# Reading a minibinder's interface with a PAS fold-3 protein

The target is a PAS fold-3 domain-containing protein from Zhengella mangrovi, and the starting design is a helical minibinder of 75 residues.

Target sequence: MAINNAAPRGDLMKIEISPQRVNEQSMHDVGLQGANLLDVLAQFEEFGIWRFDLGVGLAYFSRDACLLQGMRPKTGAMDLLRLASHYHPDDRPYFLECIEDAISRKSGFRYVLRTLVTEEGDQPRVVEVNGRYRLNDRNGSELYGTIRQVRTRVRSVDLNT

Starting design: SAEEIAKKIIEEFEDRVKELMKHFKKRGKEERKKIRKFLYRFIVKALESLLRKGKDNPEARKILSMVIEYFKKKI

The predicted pose of the binder on its target:
């Protein structure tokens, strides 16, 4: 059913334990008390958040999450089959397999896939999606996470272009 | 009739599943079967959610139940 070849993790306890993990960060650390984190991130690039309610089978997307996937801003709830159609046809199997695996294993996931949005030069927009599985108090299980654009075509800057 | 409406809804969902499964034709038989069942499971979830919201309409409930039963047998 999930991973056929998952080796048990060896005892790799020679890691440095840091009490200040990413989850310990706050806006107060840099003096941005009261600022909305999503608005801060959006000043630099489109950065979306999303939630997939597994009990009802519907996904919900913030404004940038909609825009990144070629949806109108404030697009409402979206079912899995329609969501898959927003991805490049050749990447839809990877999308569906990734979501199925995350649900089956109740685990996080990350994918980098092409959408149907066309960028300059007729290149498909590429998005990076990170997700996590959790239980909530009302609806049972859900996936949630982030989405942002990943540029796959980077030109060296010579300071004269 | 309810049966005719249910049949139409089933065909629409099956057509959507077929379209998605075209992208899996290079996958092995077991992988394709797993993904097809996964898609059917989420169709059932969406329909069951709709059934819970539609308790006030007996005809709609009858139609949804018929469609749900069809897809549950495919899982």
């Amino acid at each position: 059913m999930a991973i056929n070849n998952a080796a048990p993790r060896g005892d790799l306890m020679k890691i440095e334990i840091s009490p200040q993990r990413v989850n310990e960060q706050s806006m107060h650390d840099v003096g941005l008390q009261g600022a909305n984190l999503l608005d801060v991130l959006a000043q630099f690039e489109e950065f979306g958040i999303w939630r997939f309610d597994l009990g009802v089978g519907l996904a919900y997307f913030s404004r940038d999450a909609c825009l990144l996937q070629g949806m109108r801003p404030k697009t409402g709830a979206m079912d899995l089959l329609r969501l898959a159609s927003h991805y490049h046809p050749d990447d839809r199997p990877y999308f569906l397999e990734c979501i199925e695996d995350a649900i089956s294993r109740k685990s996080g996931f990350r994918y980098v896939l092409r959408t149907l949005v066309t960028e300059e030069g007729d290149q498909p927009r590429v998005v990076e999606v990170n997700g996590r599985y959790r239980l909530n108090d009302r609806n049972g299980s859900e996936l949630y996470g982030t989405i942002r654009q990943v540029r796959t075509r980077v030109r060296s800057v010579d300071l004269n272009t | 009739s309810a049966e005719e409406i249910a049949k139409k809804i089933i065909e629409e969902f099956e057509d959507r599943v077929k379209e998605l499964m075209k992208h899996f034709k290079k996958r092995g038989k077991e992988e394709r079967k797993k993904i097809r069942k996964f898609l059917y499971r989420f169709i059932v979830k969406a329909l069951e959610s709709l059934l819970r919201k539609g308790k006030d309409n007996p005809e709609a409930r009858k139609i949804l139940s018929m469609v749900i039963e069809y897809f549950k047998k495919k899982i």

The binder rests its first two helices against a largely helical face of the target. Its second helix runs from the target's E97 and E100, past L80 and L81, to the loop around V56. Every structure here is computed, and every reported effect comes from a prediction of the interface, with nothing measured.

Each mutant is built on the best design so far and compared with it. Edits always refer to binder residues.

## Mutant 1

Q: The binder's F38 packs against the target's L80, I99, E100 and I103. What does F38->H do?

A: The mutant is predicted to bind far worse, with no reliable pose. Histidine keeps a ring, but its polarity probably suits this mostly hydrophobic patch badly.

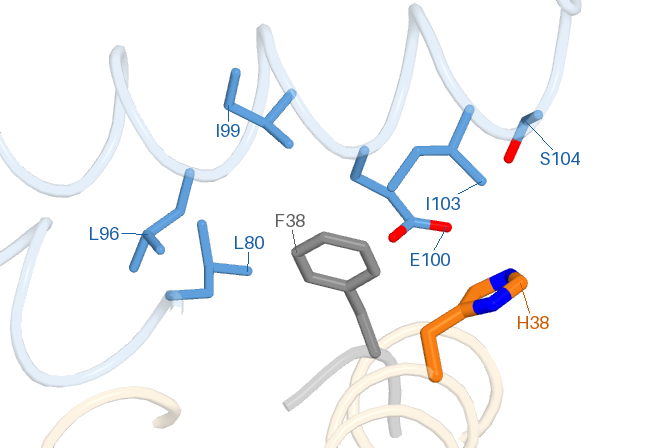
F38->H near the target's L80, I99, E100 and I103, with the old side chain gray, the new one orange and target residues blue. Dashes in these pictures mark polar contacts in a single prediction; some don't hold up in repeat predictions, and the text doesn't count them.

## Mutant 2

Q: The binder's F42 nestles among the target's F52, L54, G57, L80 and I103, while its R52 grazes the target's G55 and V56. How does F42->L/R52->L fare?

A: It ranks far worse and cannot be placed confidently. Leucine may underfill the ring's space, though either edit could contribute.

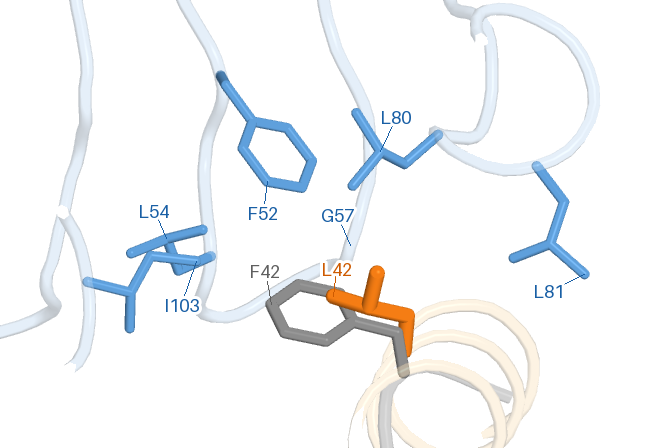
F42->L among the target's F52, L54, G57, L80 and I103.

## Mutant 3

Q: The binder's H23 lies against the target's P89 and P93, hydrogen bonding to R92 and the P89 backbone. The binder's K45 skims target residues L54 to V56. What follows from H23->Y/K45->L?

A: This is a poorer predicted binder. Y23 packs against the target's P89, R92 and P93 without the hydrogen bonds, and L45 only skims the loop. The binder's I35 also loses its packing against the target's E97. The edits' effects cannot be separated.

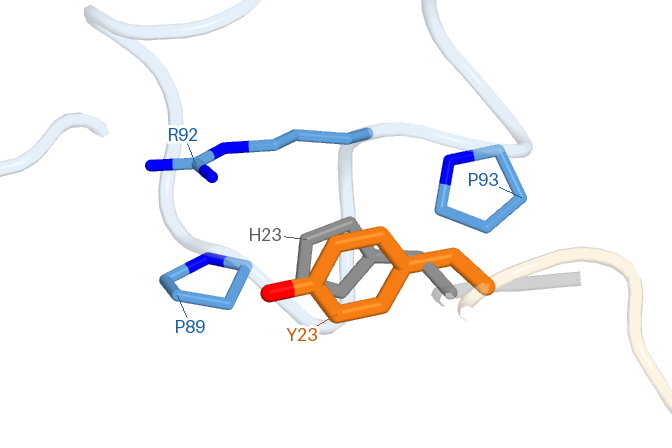
H23->Y beside the target's P89, R92 and P93.

## Mutant 4

Q: What about H23->L/F38->K, which changes both the histidine beside the target's P89 and R92 and the ring against its L80, I99 and I103?

A: Predicted binding is far worse, and no dependable pose emerges. A charge in the hydrophobic patch is a plausible cause, consistent with mutant 1, but H23->L may contribute.

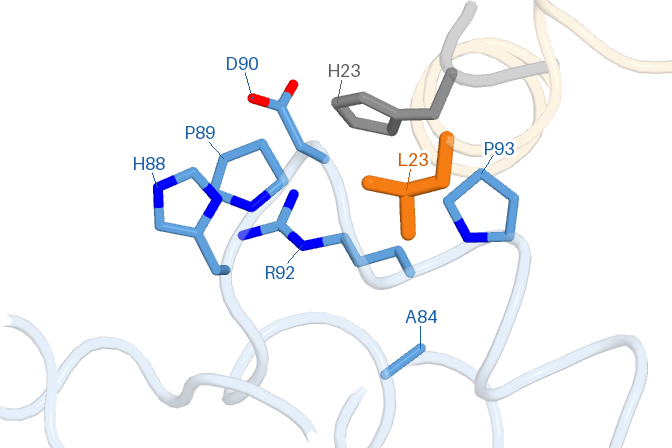
H23->L, laid onto the earlier design's pose, near the target's P89, R92 and P93.

## Mutant 5

Q: The binder's loop residue R27 forms a salt bridge with the target's E97. Does R27->K matter?

A: The ranking is about the same, so R27 stays. Lysine keeps the salt bridge, suggesting that either positive side chain serves.

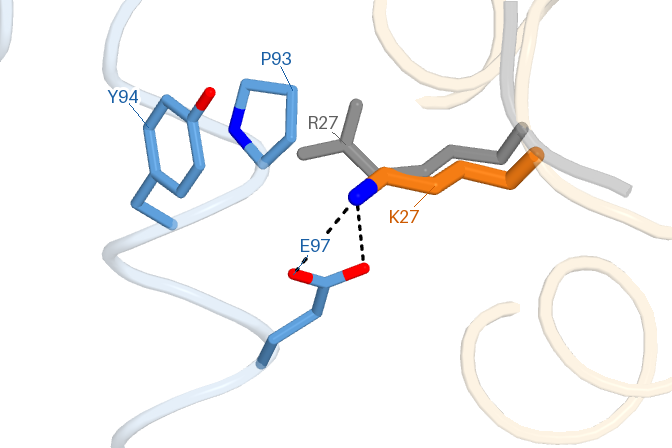
R27->K next to the target's E97.

## Mutant 6

Q: In the binder's first helix, L20 packs against the target's L81. What happens with L20->K?

A: The mutant ranks far worse, without a trustworthy pose. Lysine probably disrupts a hydrophobic contact that depends on leucine's branched, nonpolar tip.

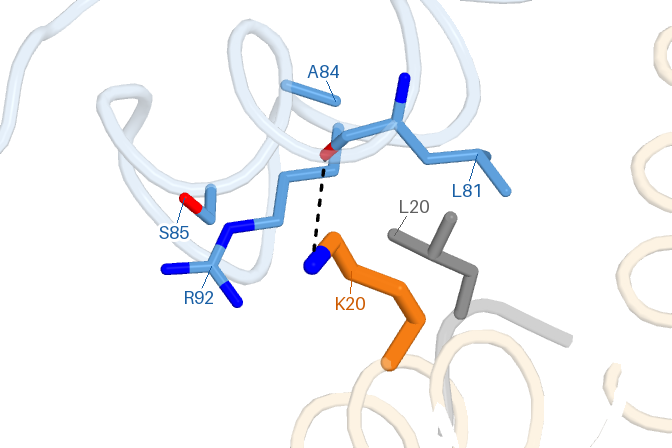
L20->K near the target's L81, A84, S85 and R92.

## Mutant 7

Q: The binder's L20 touches the target's L81, and its E31 sits near the like-charged target E97. How does L20->A/E31->D compare?

A: It is a far poorer predicted binder, again with an uncertain pose. Alanine may be too short to replace leucine's packing, although the aspartate is not tested alone.

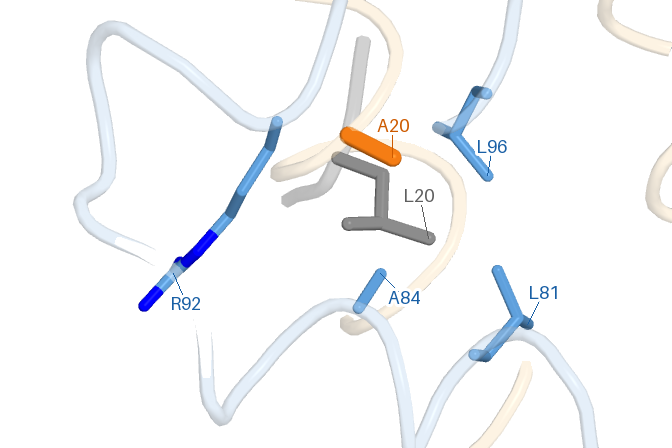
L20->A near the target's L81, A84 and L96.

## Mutant 8

Q: The binder's K34 both packs against the target's E100 and forms a salt bridge with it. What does K34->R bring?

A: It is predicted to bind better and becomes the best design so far. R34 keeps both interactions, while the binder's I35 loses its packing against the target's E97. The contacts do not explain the gain, though arginine's broad charged group may pair better with glutamate.

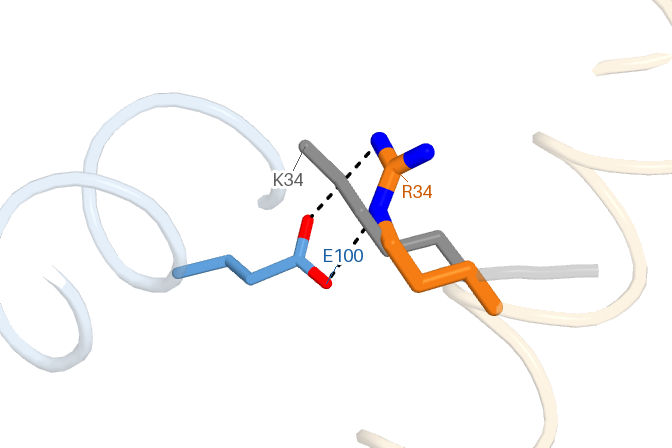
K34->R beside the target's E100.

## Mutant 9

Q: The binder's R16 forms a salt bridge with the target's D79 and rests on L81, while its A46 just reaches the target's V56. What comes of R16->Q/A46->V?

A: The pair ranks better, and both edits are carried forward. Q16 gives up the salt bridge and only brushes the target's L81, while V46 packs against the target's G57 and L58. Valine may fill spare room, and glutamine removes a positive charge near the target's R82. Either could explain the gain.

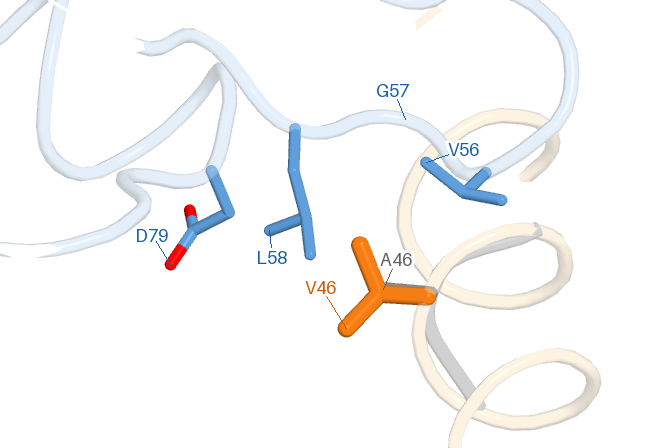
A46->V near the target's V56, G57 and L58.

## Mutant 10

Q: The binder's F13 grazes the target's L81, and its F42 sits among the target's F52, L54, G57, L80 and I103. How does F13->L/F42->K do?

A: It is predicted to bind far worse and has no convincing pose. Burying lysine among hydrophobic residues is the likelier problem, though the edits come together.

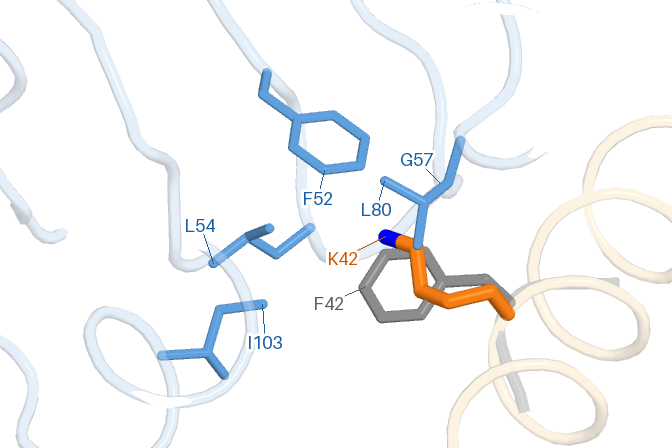
F42->K, laid onto the earlier design's pose, among the target's F52, L54, L80 and I103.

## Mutant 11

Q: The binder's H23 touches the target's P89 and P93 and hydrogen bonds to R92. The binder's I35 now only brushes the target's E97 and E100. What is the effect of H23->G/I35->M?

A: This is a better predicted binder, and both edits are kept. G23 retains just a faint contact with the target's P93, while M35 packs against the target's L96 and E97. Methionine's reach may help, but neither edit is isolated. Histidine's contacts appear dispensable in this combination.

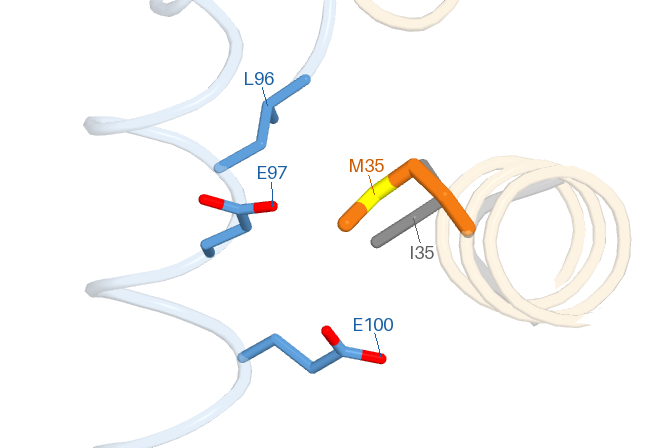
I35->M beside the target's L96, E97 and E100.

## Mutant 12

Q: The binder's F38 still lies against the target's L80, I99, E100 and I103. What does F38->M do?

A: Predicted binding is essentially unchanged, and F38 stays. M38 packs only against the target's E100, which the binder's M35 now also reaches. Set beside the histidine and lysine mutants, this suggests that nonpolar character matters more than a ring, although those had a different background.

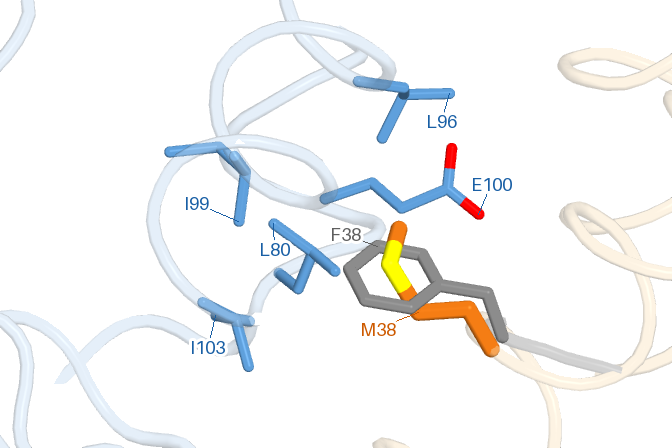
F38->M near the target's L80, I99, E100 and I103.

## Mutant 13

Q: The binder's F42 occupies the patch around the target's F52, L54 and I103, and its K45 now hydrogen bonds to the target's L54 backbone. How does F42->L/K45->L fare?

A: It ranks worse. L42 reaches only the target's L80 and L81, and L45 trades the hydrogen bond for packing on target residues G55 to G57. The binder's F38 also loses the target's L80. Both edits have appeared in poorer mutants before, never alone, so either may be costly.

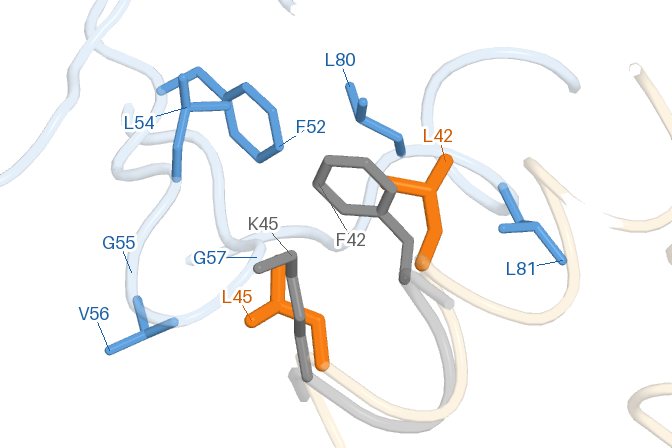
F42->L/K45->L near the target's F52, L54, V56, L80 and L81.

## Mutant 14

Q: The binder's E31 lies near the target's negative E97, and its R61, in the third helix, has no lasting target contact. What results from E31->G/R61->V?

A: The mutant ranks about level and is not adopted. Neither new residue holds a target contact, though the binder's M35 gains packing against the target's E100. Removing the like charge brings no evident benefit.

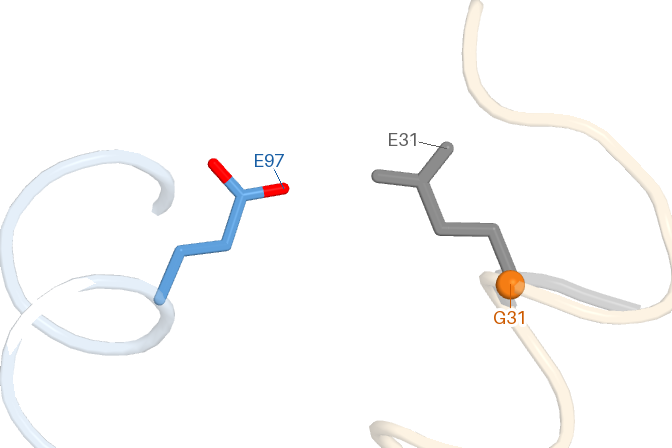
E31->G near the target's E97.

## Mutant 15

Q: What does E31->S do on its own, at that position beside the target's E97?

A: It is predicted to bind about as well, so E31 remains. Serine makes no steady target contact. Any repulsion is probably weak, perhaps screened by solvent.

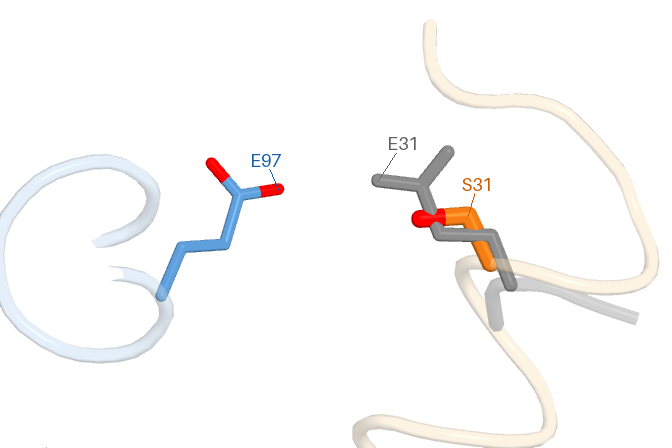
E31->S near the target's E97.

## Mutant 16

Q: Neither the binder's E12 nor its E69 keeps in contact with the target. Does E12->D/E69->A change the prediction?

A: The ranking hardly moves, and neither edit is kept. Both positions stay off the interface, which probably explains this. The binder's Q16 loses some packing against the target's L81 at no apparent cost.

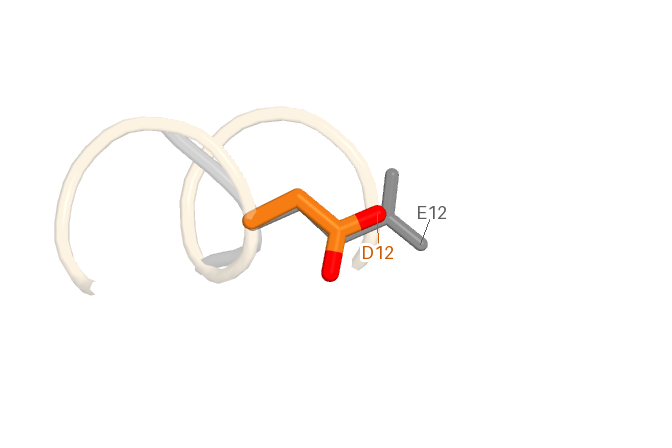
E12->D, with no target residue close enough to be drawn.

## Mutant 17

Q: The binder's F13 makes a glancing contact with the target's L81. What happens with F13->H?

A: This is a comparable predicted binder, and F13 stays. H13 loses the contact, which seems to contribute little. That supports, without proving, F42->K as the main problem in mutant 10.

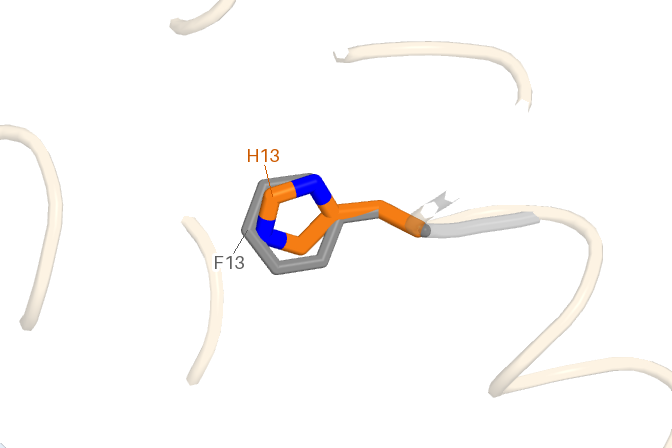
F13->H, with no target residue close enough to be drawn.

## The final design and what the target wants

The best design overall is mutant 11, carrying R16->Q/H23->G/K34->R/I35->M/A46->V. It is predicted to bind far better than the start, with a confidently modelled interface.

Final design: SAEEIAKKIIEEFEDQVKELMKGFKKRGKEERKRMRKFLYRFIVKVLESLLRKGKDNPEARKILSMVIEYFKKKI

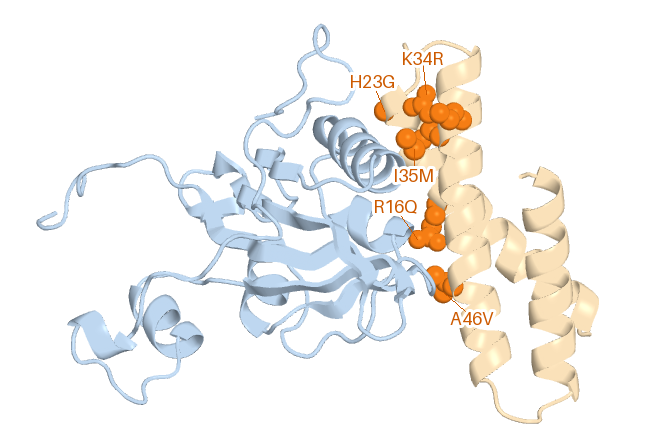
The whole final complex, with the target pale blue, the binder pale orange and side chains that differ from the start as orange spheres.

The predictions favor a hydrophobic core: leucine at binder position 20 against the target's L81 and A84, phenylalanine or methionine at 38 near the target's I99 and I103, and phenylalanine at 42 among the target's F52, L54 and L80. The binder's F24, L39 and I43 also pack at the interface but are untested. Methionine at 35 and valine at 46 extend the packing, though each arrives with a second edit.

Around this core, the predictions favor positive charge facing the target's glutamates: arginine or lysine at binder position 27 for E97, and preferably arginine at 34 for E100. Binder positions 13 and 31 tolerate some change, and the original polar contacts at 16 and 23 appear expendable. The predictions argue against polar or charged side chains at 20, 38 and 42 and, less certainly, against shrinking 20 or 42 or replacing the binder's K45 with leucine.